The site on this ester cyclase, from Pseudomonadota, is largely a face of β-sheet with hydrophobic side chains in the middle and charged ones around them. A binder has to cover the greasy part closely while leaving the charges either in water or with a partner.

Target sequence: MSQPGNATANSHRALIQQAFALQNAHEADALAALHAPDSVFQDIPLQAFPNGHEEMKTLWRDTWASLSNFTMDPDFIIADETGGAASFTMSGTHTGDFPGYPATGNTFSLKGASVIRIVDGKIVEWIDYWSTGDLEQQLQAR

The starting design, a helical minibinder of 66 residues: MTDEEFKKWFNILLDLIDKDYYENPEEVEDEYEKALKENGASDDDAETVTLIAITYVPFLRYLASR

The binder lays its third helix across the sheet, against target residues F76, V115 and Y129, while its N-terminal end covers F76 and I78. Every structure and affinity described here is a prediction, with no measurement behind it.

## Variant 1: D3→E and T55→A

Binder D3 forms a salt bridge with target R13 and touches I78; binder T55 rests on target V115, I127 and Y129. With both swaps, predicted affinity is higher, and this becomes the working design. E3 keeps only I78 and A55 only V115, but binder T48 gains a hydrogen bond to target K111, and binder I52 reaches target A113. Alanine may let the helix settle better, although the two swaps cannot be separated.

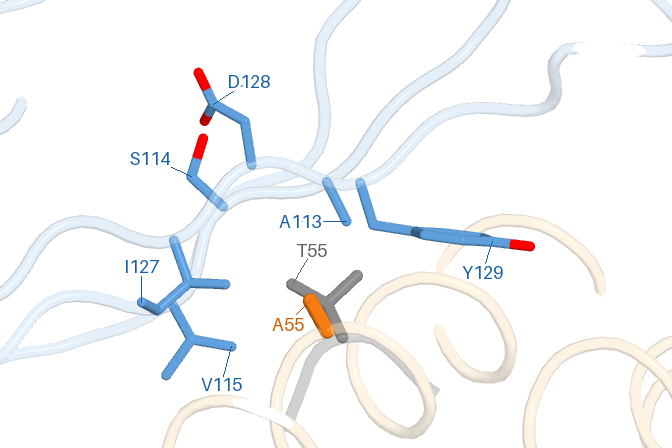
T55→A near target V115, I127 and Y129, with the old side chain gray, the new one orange and target residues blue. Dashes in these pictures mark polar contacts in a single prediction; some don't hold up in repeat predictions, and the text doesn't count them.

## Variant 2: A55→D and F59→Y

In helix 3, A55 touches target V115, and F59 lies against target R117 and E125. Predicted affinity is far lower, with no reliable binding pose, and both swaps are dropped. Burying a carboxylate against valine is a likely cost, though the tyrosine may contribute.

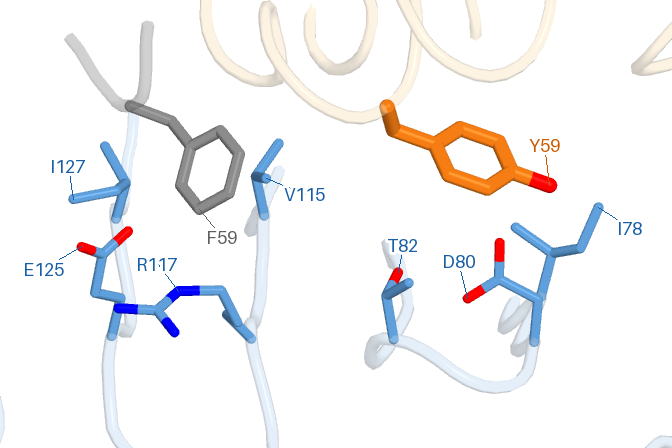
F59→Y superimposed on the earlier pose, near target V115, R117 and E125.

## Variant 3: E26→F

E26, in helix 2, leans on target Y129. Phenylalanine gives lower predicted affinity, so glutamate stays. The ring still meets Y129, but binder E29 loses its hydrogen bond to that tyrosine, and binder E47 leaves target K111 and D134. The added hydrophobic surface apparently fails to pay for the disturbance.

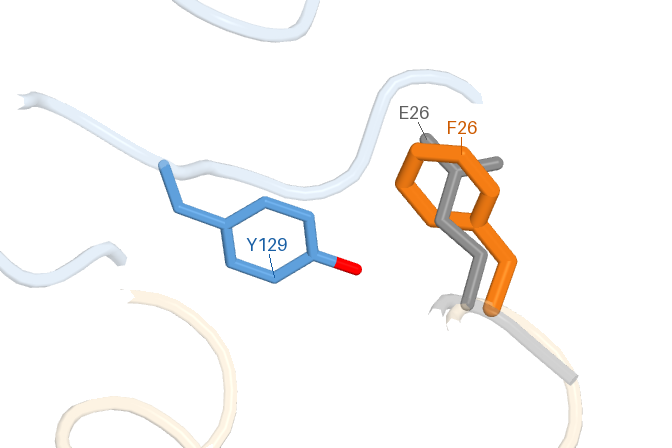
E26→F beside target Y129.

## Variant 4: E3→R, I52→M and R66→H

Binder E3 touches target I78, I52 sits among target F76, A85, A86 and A113, and the terminal R66 has no regular partner. The variant has much lower predicted affinity and is discarded. It cannot be placed with confidence, so repulsion between the new arginine and target R13, or a poorly fitting methionine, are only guesses.

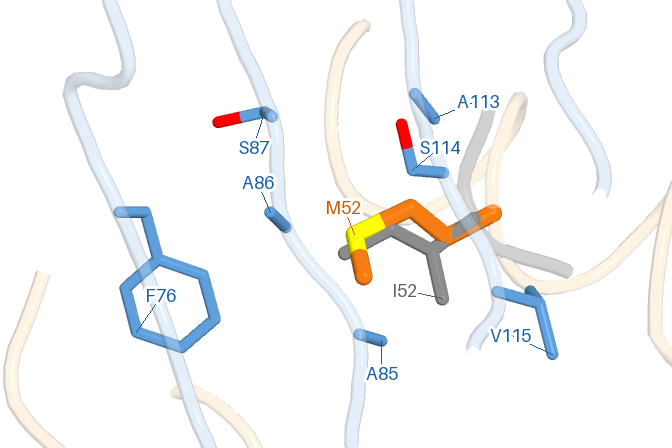
I52→M superimposed on the earlier pose, among target F76, A85, A86 and A113.

## Variant 5: E3→L and F59→V

These swaps replace the glutamate on target I78 and the ring on target R117 and E125. Predicted affinity falls steeply, and the working design stands. No dependable pose emerges. Valine is short and a poor helix former, which could matter, but so could removing the acid near target R13.

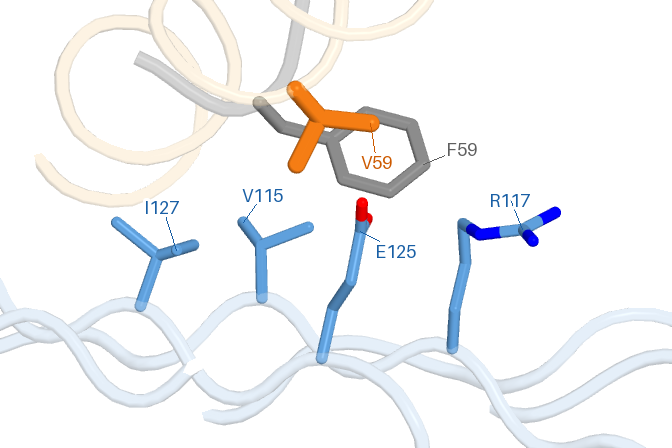
F59→V with target V115, R117, E125 and I127.

## Variant 6: F6→M and E26→Y

F6, in helix 1, covers target F76 and I78, while E26 meets target Y129. The pair is rejected, with far lower predicted affinity and no trustworthy pose. A ring at 26 was already unfavorable, and giving up aromatic packing at 6 may compound the loss.

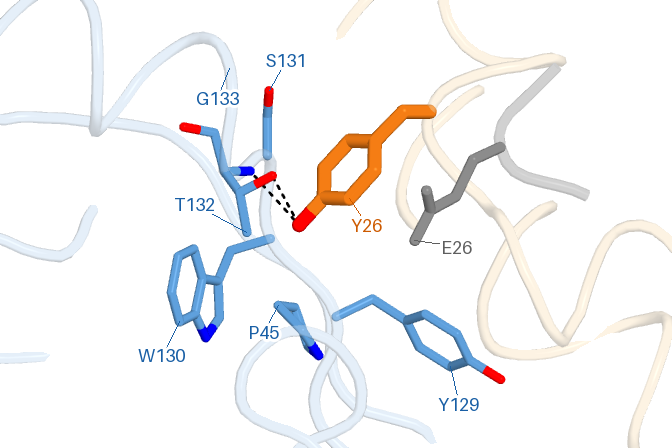
E26→Y near target Y129, T132 and G133.

## Variant 7: L51→F and Y56→D

On helix 3, L51 lies over target K111, G112 and Y129, and Y56 touches target V115. Predicted affinity is about the same, and neither swap is kept. F51 holds the old contacts and adds target W130, whereas D56 only grazes V115. A gain may offset a loss, or both may be nearly neutral.

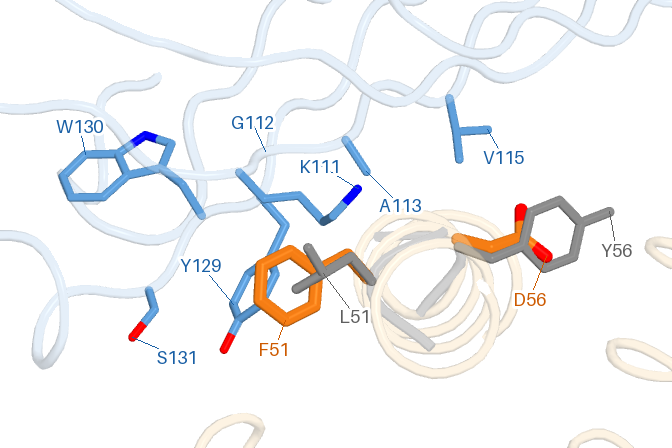
L51→F and Y56→D with target K111, V115, Y129 and W130.

## Variant 8: F59→R

Here the ring against target R117 and E125 is replaced on its own. Predicted affinity is essentially unchanged, so F59 remains. The arginine makes a salt bridge with E125 and a hydrogen bond to the backbone of target I116, but it also lies against R117. Repulsion and the cost of shedding water plausibly cancel the new bonds.

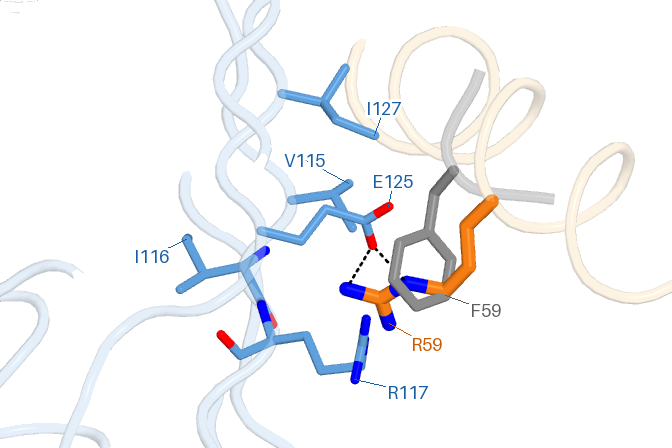
F59→R beside target I116, R117 and E125.

## Variant 9: E3→K, I52→T and F59→Q

Binder E3 contacts target I78, I52 fills the patch around target F76 and A85, and F59 meets target R117 and E125. Together the swaps give far lower predicted affinity and are set aside. With no credible pose, the cause is uncertain: two hydrophobic contacts turn polar just as a positive charge arrives near target R13.

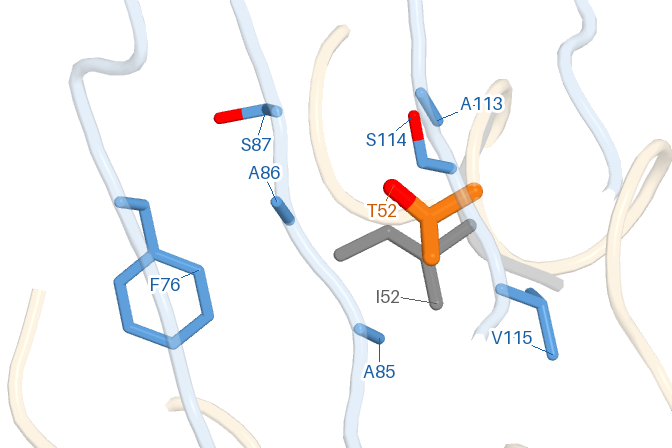
I52→T superimposed on the earlier pose, with target F76, A85, A86 and A113.

## Variant 10: A55→G and F59→V

Both swaps shrink helix 3 side chains, the one on target V115 and the one on target R117 and E125. Predicted affinity is much lower, and neither is retained. G55 merely skims target V115, I127 and Y129, and V59 hardly reaches E125 and I127. The sheet is probably left underpacked, and glycine may also loosen the helix.

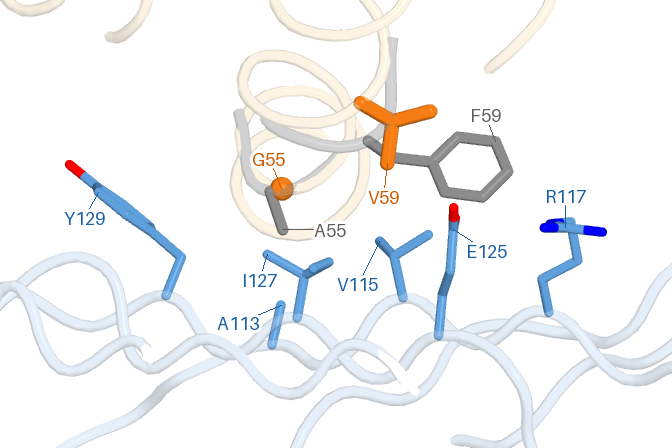
A55→G and F59→V over target V115, E125, I127 and Y129.

## Variant 11: Y62→E

Y62, late in helix 3, has no consistent contact with the target. Glutamate leaves predicted affinity about level and is not adopted. It sits near the like charge of target E125, and binder T48 loses its hydrogen bond to target K111. The contacts do not explain why this costs so little.

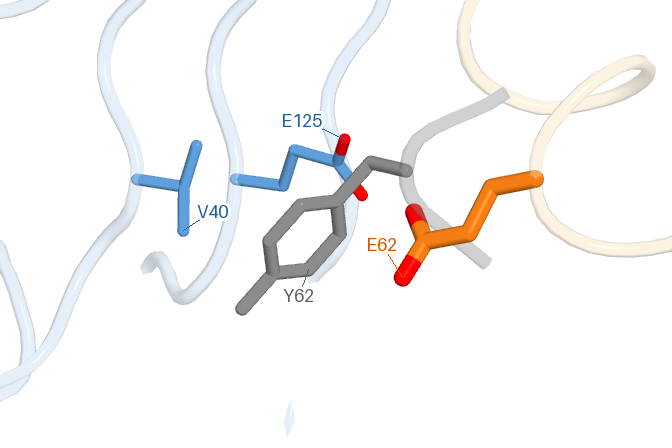
Y62→E near target V40 and E125.

## Variant 12: T2→L

T2, just before helix 1, only brushes target F76. With leucine, predicted affinity is far lower and the pose becomes uncertain, so threonine stays. So slight a contact cannot explain this. Threonine often caps the start of a helix, and leucine may remove that support.

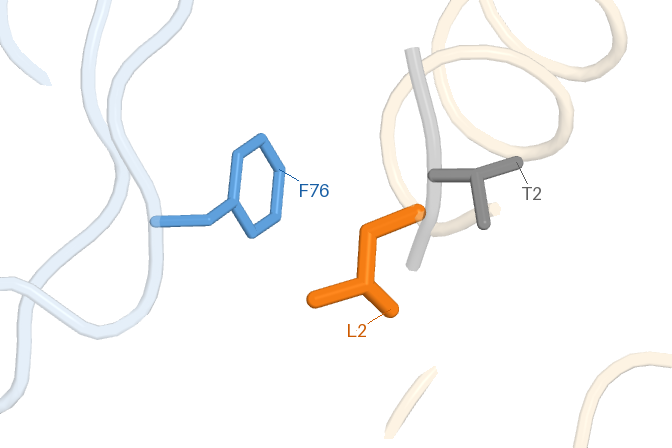
T2→L beside target F76.

## Variant 13: F59→M

The ring lying on target R117 and E125 gives way to a flexible thioether. Predicted affinity is higher, and M59 joins the working design. It keeps both contacts and adds target V115, I116 and I127, while binder E26 gains hydrogen bonds to target T132 and the G133 backbone. Methionine seems able to bend onto hydrophobic surface that the ring misses, without bringing arginine's charge.

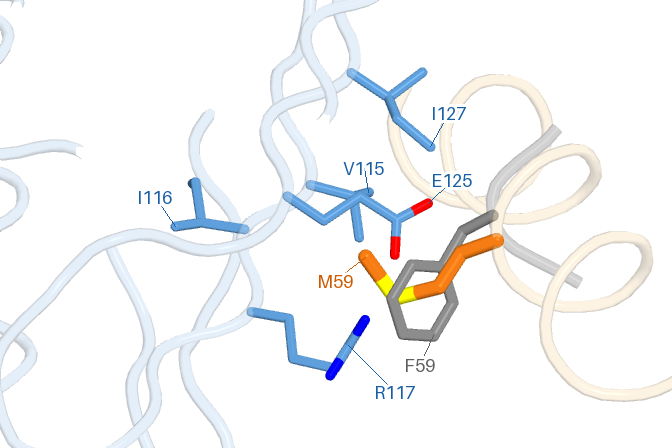
F59→M among target V115, I116, R117, E125 and I127.

## Variant 14: Y21→G, E26→D and P58→F

Binder Y21 is a loop residue with no settled target contact, E26 hydrogen-bonds to target T132 and G133, and P58 touches target I44 and I127. The combination has higher predicted affinity, and all three swaps carry forward. F58 spans target I44 and Y129, D26 rests on Y129, and G21 still has no partner. Binder Y62 now meets target V40, and R66 pairs with target E125, although binder P25 and E29 leave Y129. Replacing a helical proline with a large hydrophobe is an attractive explanation, but that swap is not isolated.

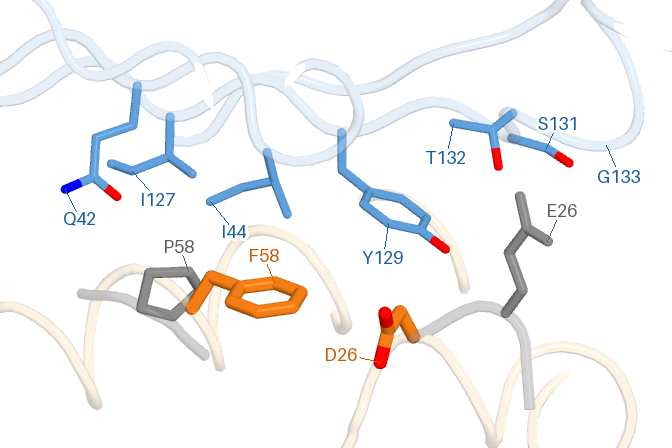
P58→F and E26→D with target I44, I127, Y129 and T132.

## Variant 15: M1→F

The binder's first residue lies against target F76. Phenylalanine sends predicted affinity far lower, and methionine is kept. There is no reliable pose to interpret; a rigid ring may simply not fit where a flexible chain does.

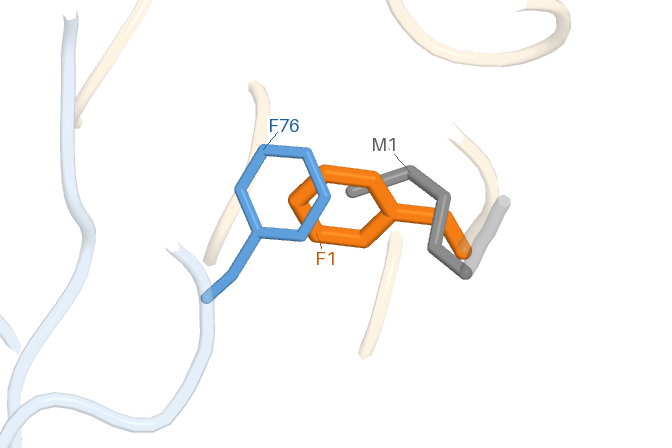
M1→F superimposed on the earlier pose, beside target F76.

## Variant 16: A55→T and F58→L

A55 sits on target V115, and F58 on target I44 and Y129. Predicted affinity comes out lower, leaving the working design as it is. L58 keeps both partners and T55 adds target A113, S114, I127 and Y129, yet binder I52 loses A113 and M59 loses target E125. Threonine may prop the helix off the sheet, consistent with variant 1, or leucine may cover less than the ring.

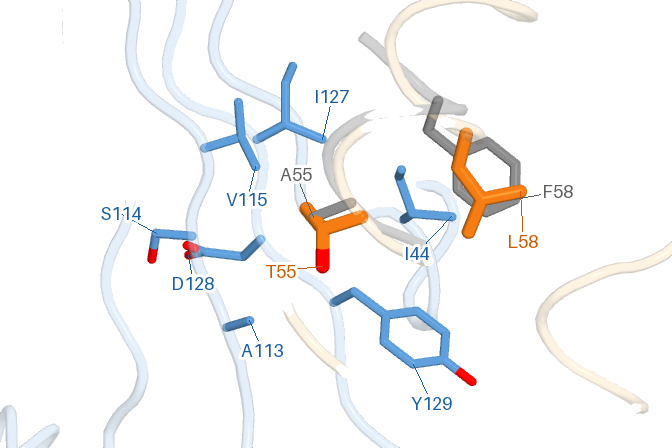
A55→T and F58→L with target I44, V115, I127 and Y129.

## Variant 17: V28→H and T48→N

V28, in helix 2, makes no lasting target contact, and T48, in helix 3, now touches only target S87. Predicted affinity is higher, and both swaps are kept. N48 holds S87 and hydrogen-bonds to target K111, while binder I52 also reaches S87. The amide is the likelier contributor, though H28, still without a partner, could act through the binder's fold.

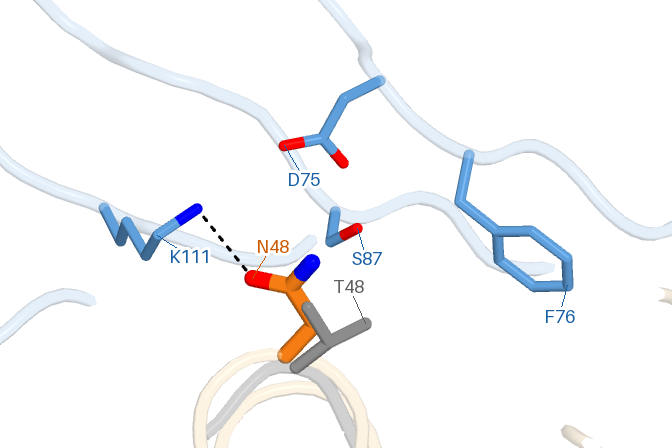
T48→N near target S87 and K111.

## What the target wants

Variant 17 is the best design overall, with a confidently modelled interface and far higher predicted affinity than the start. It carries D3→E, Y21→G, E26→D, V28→H, T48→N, T55→A, P58→F and F59→M.

Final sequence: MTEEEFKKWFNILLDLIDKDGYENPDEHEDEYEKALKENGASDDDAENVTLIAIAYVFMLRYLASR

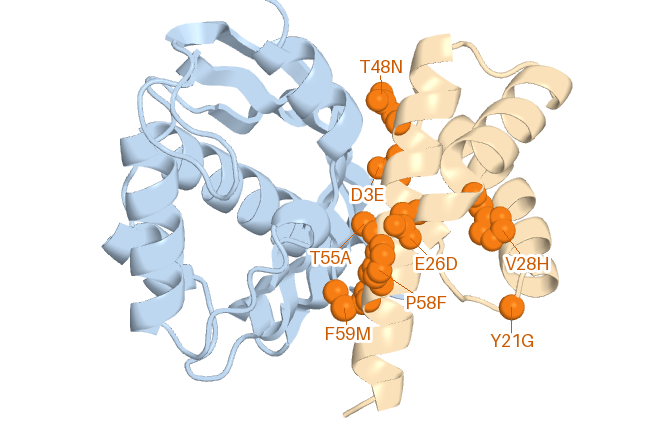
The final complex, with the target pale blue, the binder pale orange and side chains that differ from the start as orange spheres.

The predictions favor a hydrophobic face on helix 3 whose side chains match the relief of the sheet: L51 and I54 on target Y129, I52 beside target F76, a small alanine at 55 over target V115, and a ring at 58 against target I44 and Y129. The clearest single gain is a long, flexible, uncharged methionine at 59; the preferences at 52, 55 and 58 rest on combined swaps.

Around that core, they favor keeping M1 and F6 on target F76, with T2 intact, and placing polar groups at the rim: an acid at 3 near target R13, a hydrogen-bonding residue at 48 for target K111, and an acid rather than a ring at 26. Combinations that put a positive charge at 3, aspartate or glycine at 55, or valine at 59 fare badly and are best avoided. Extra contacts alone are not enough, since arginine at 59 and threonine at 55 both add them in variants with no rise in predicted affinity.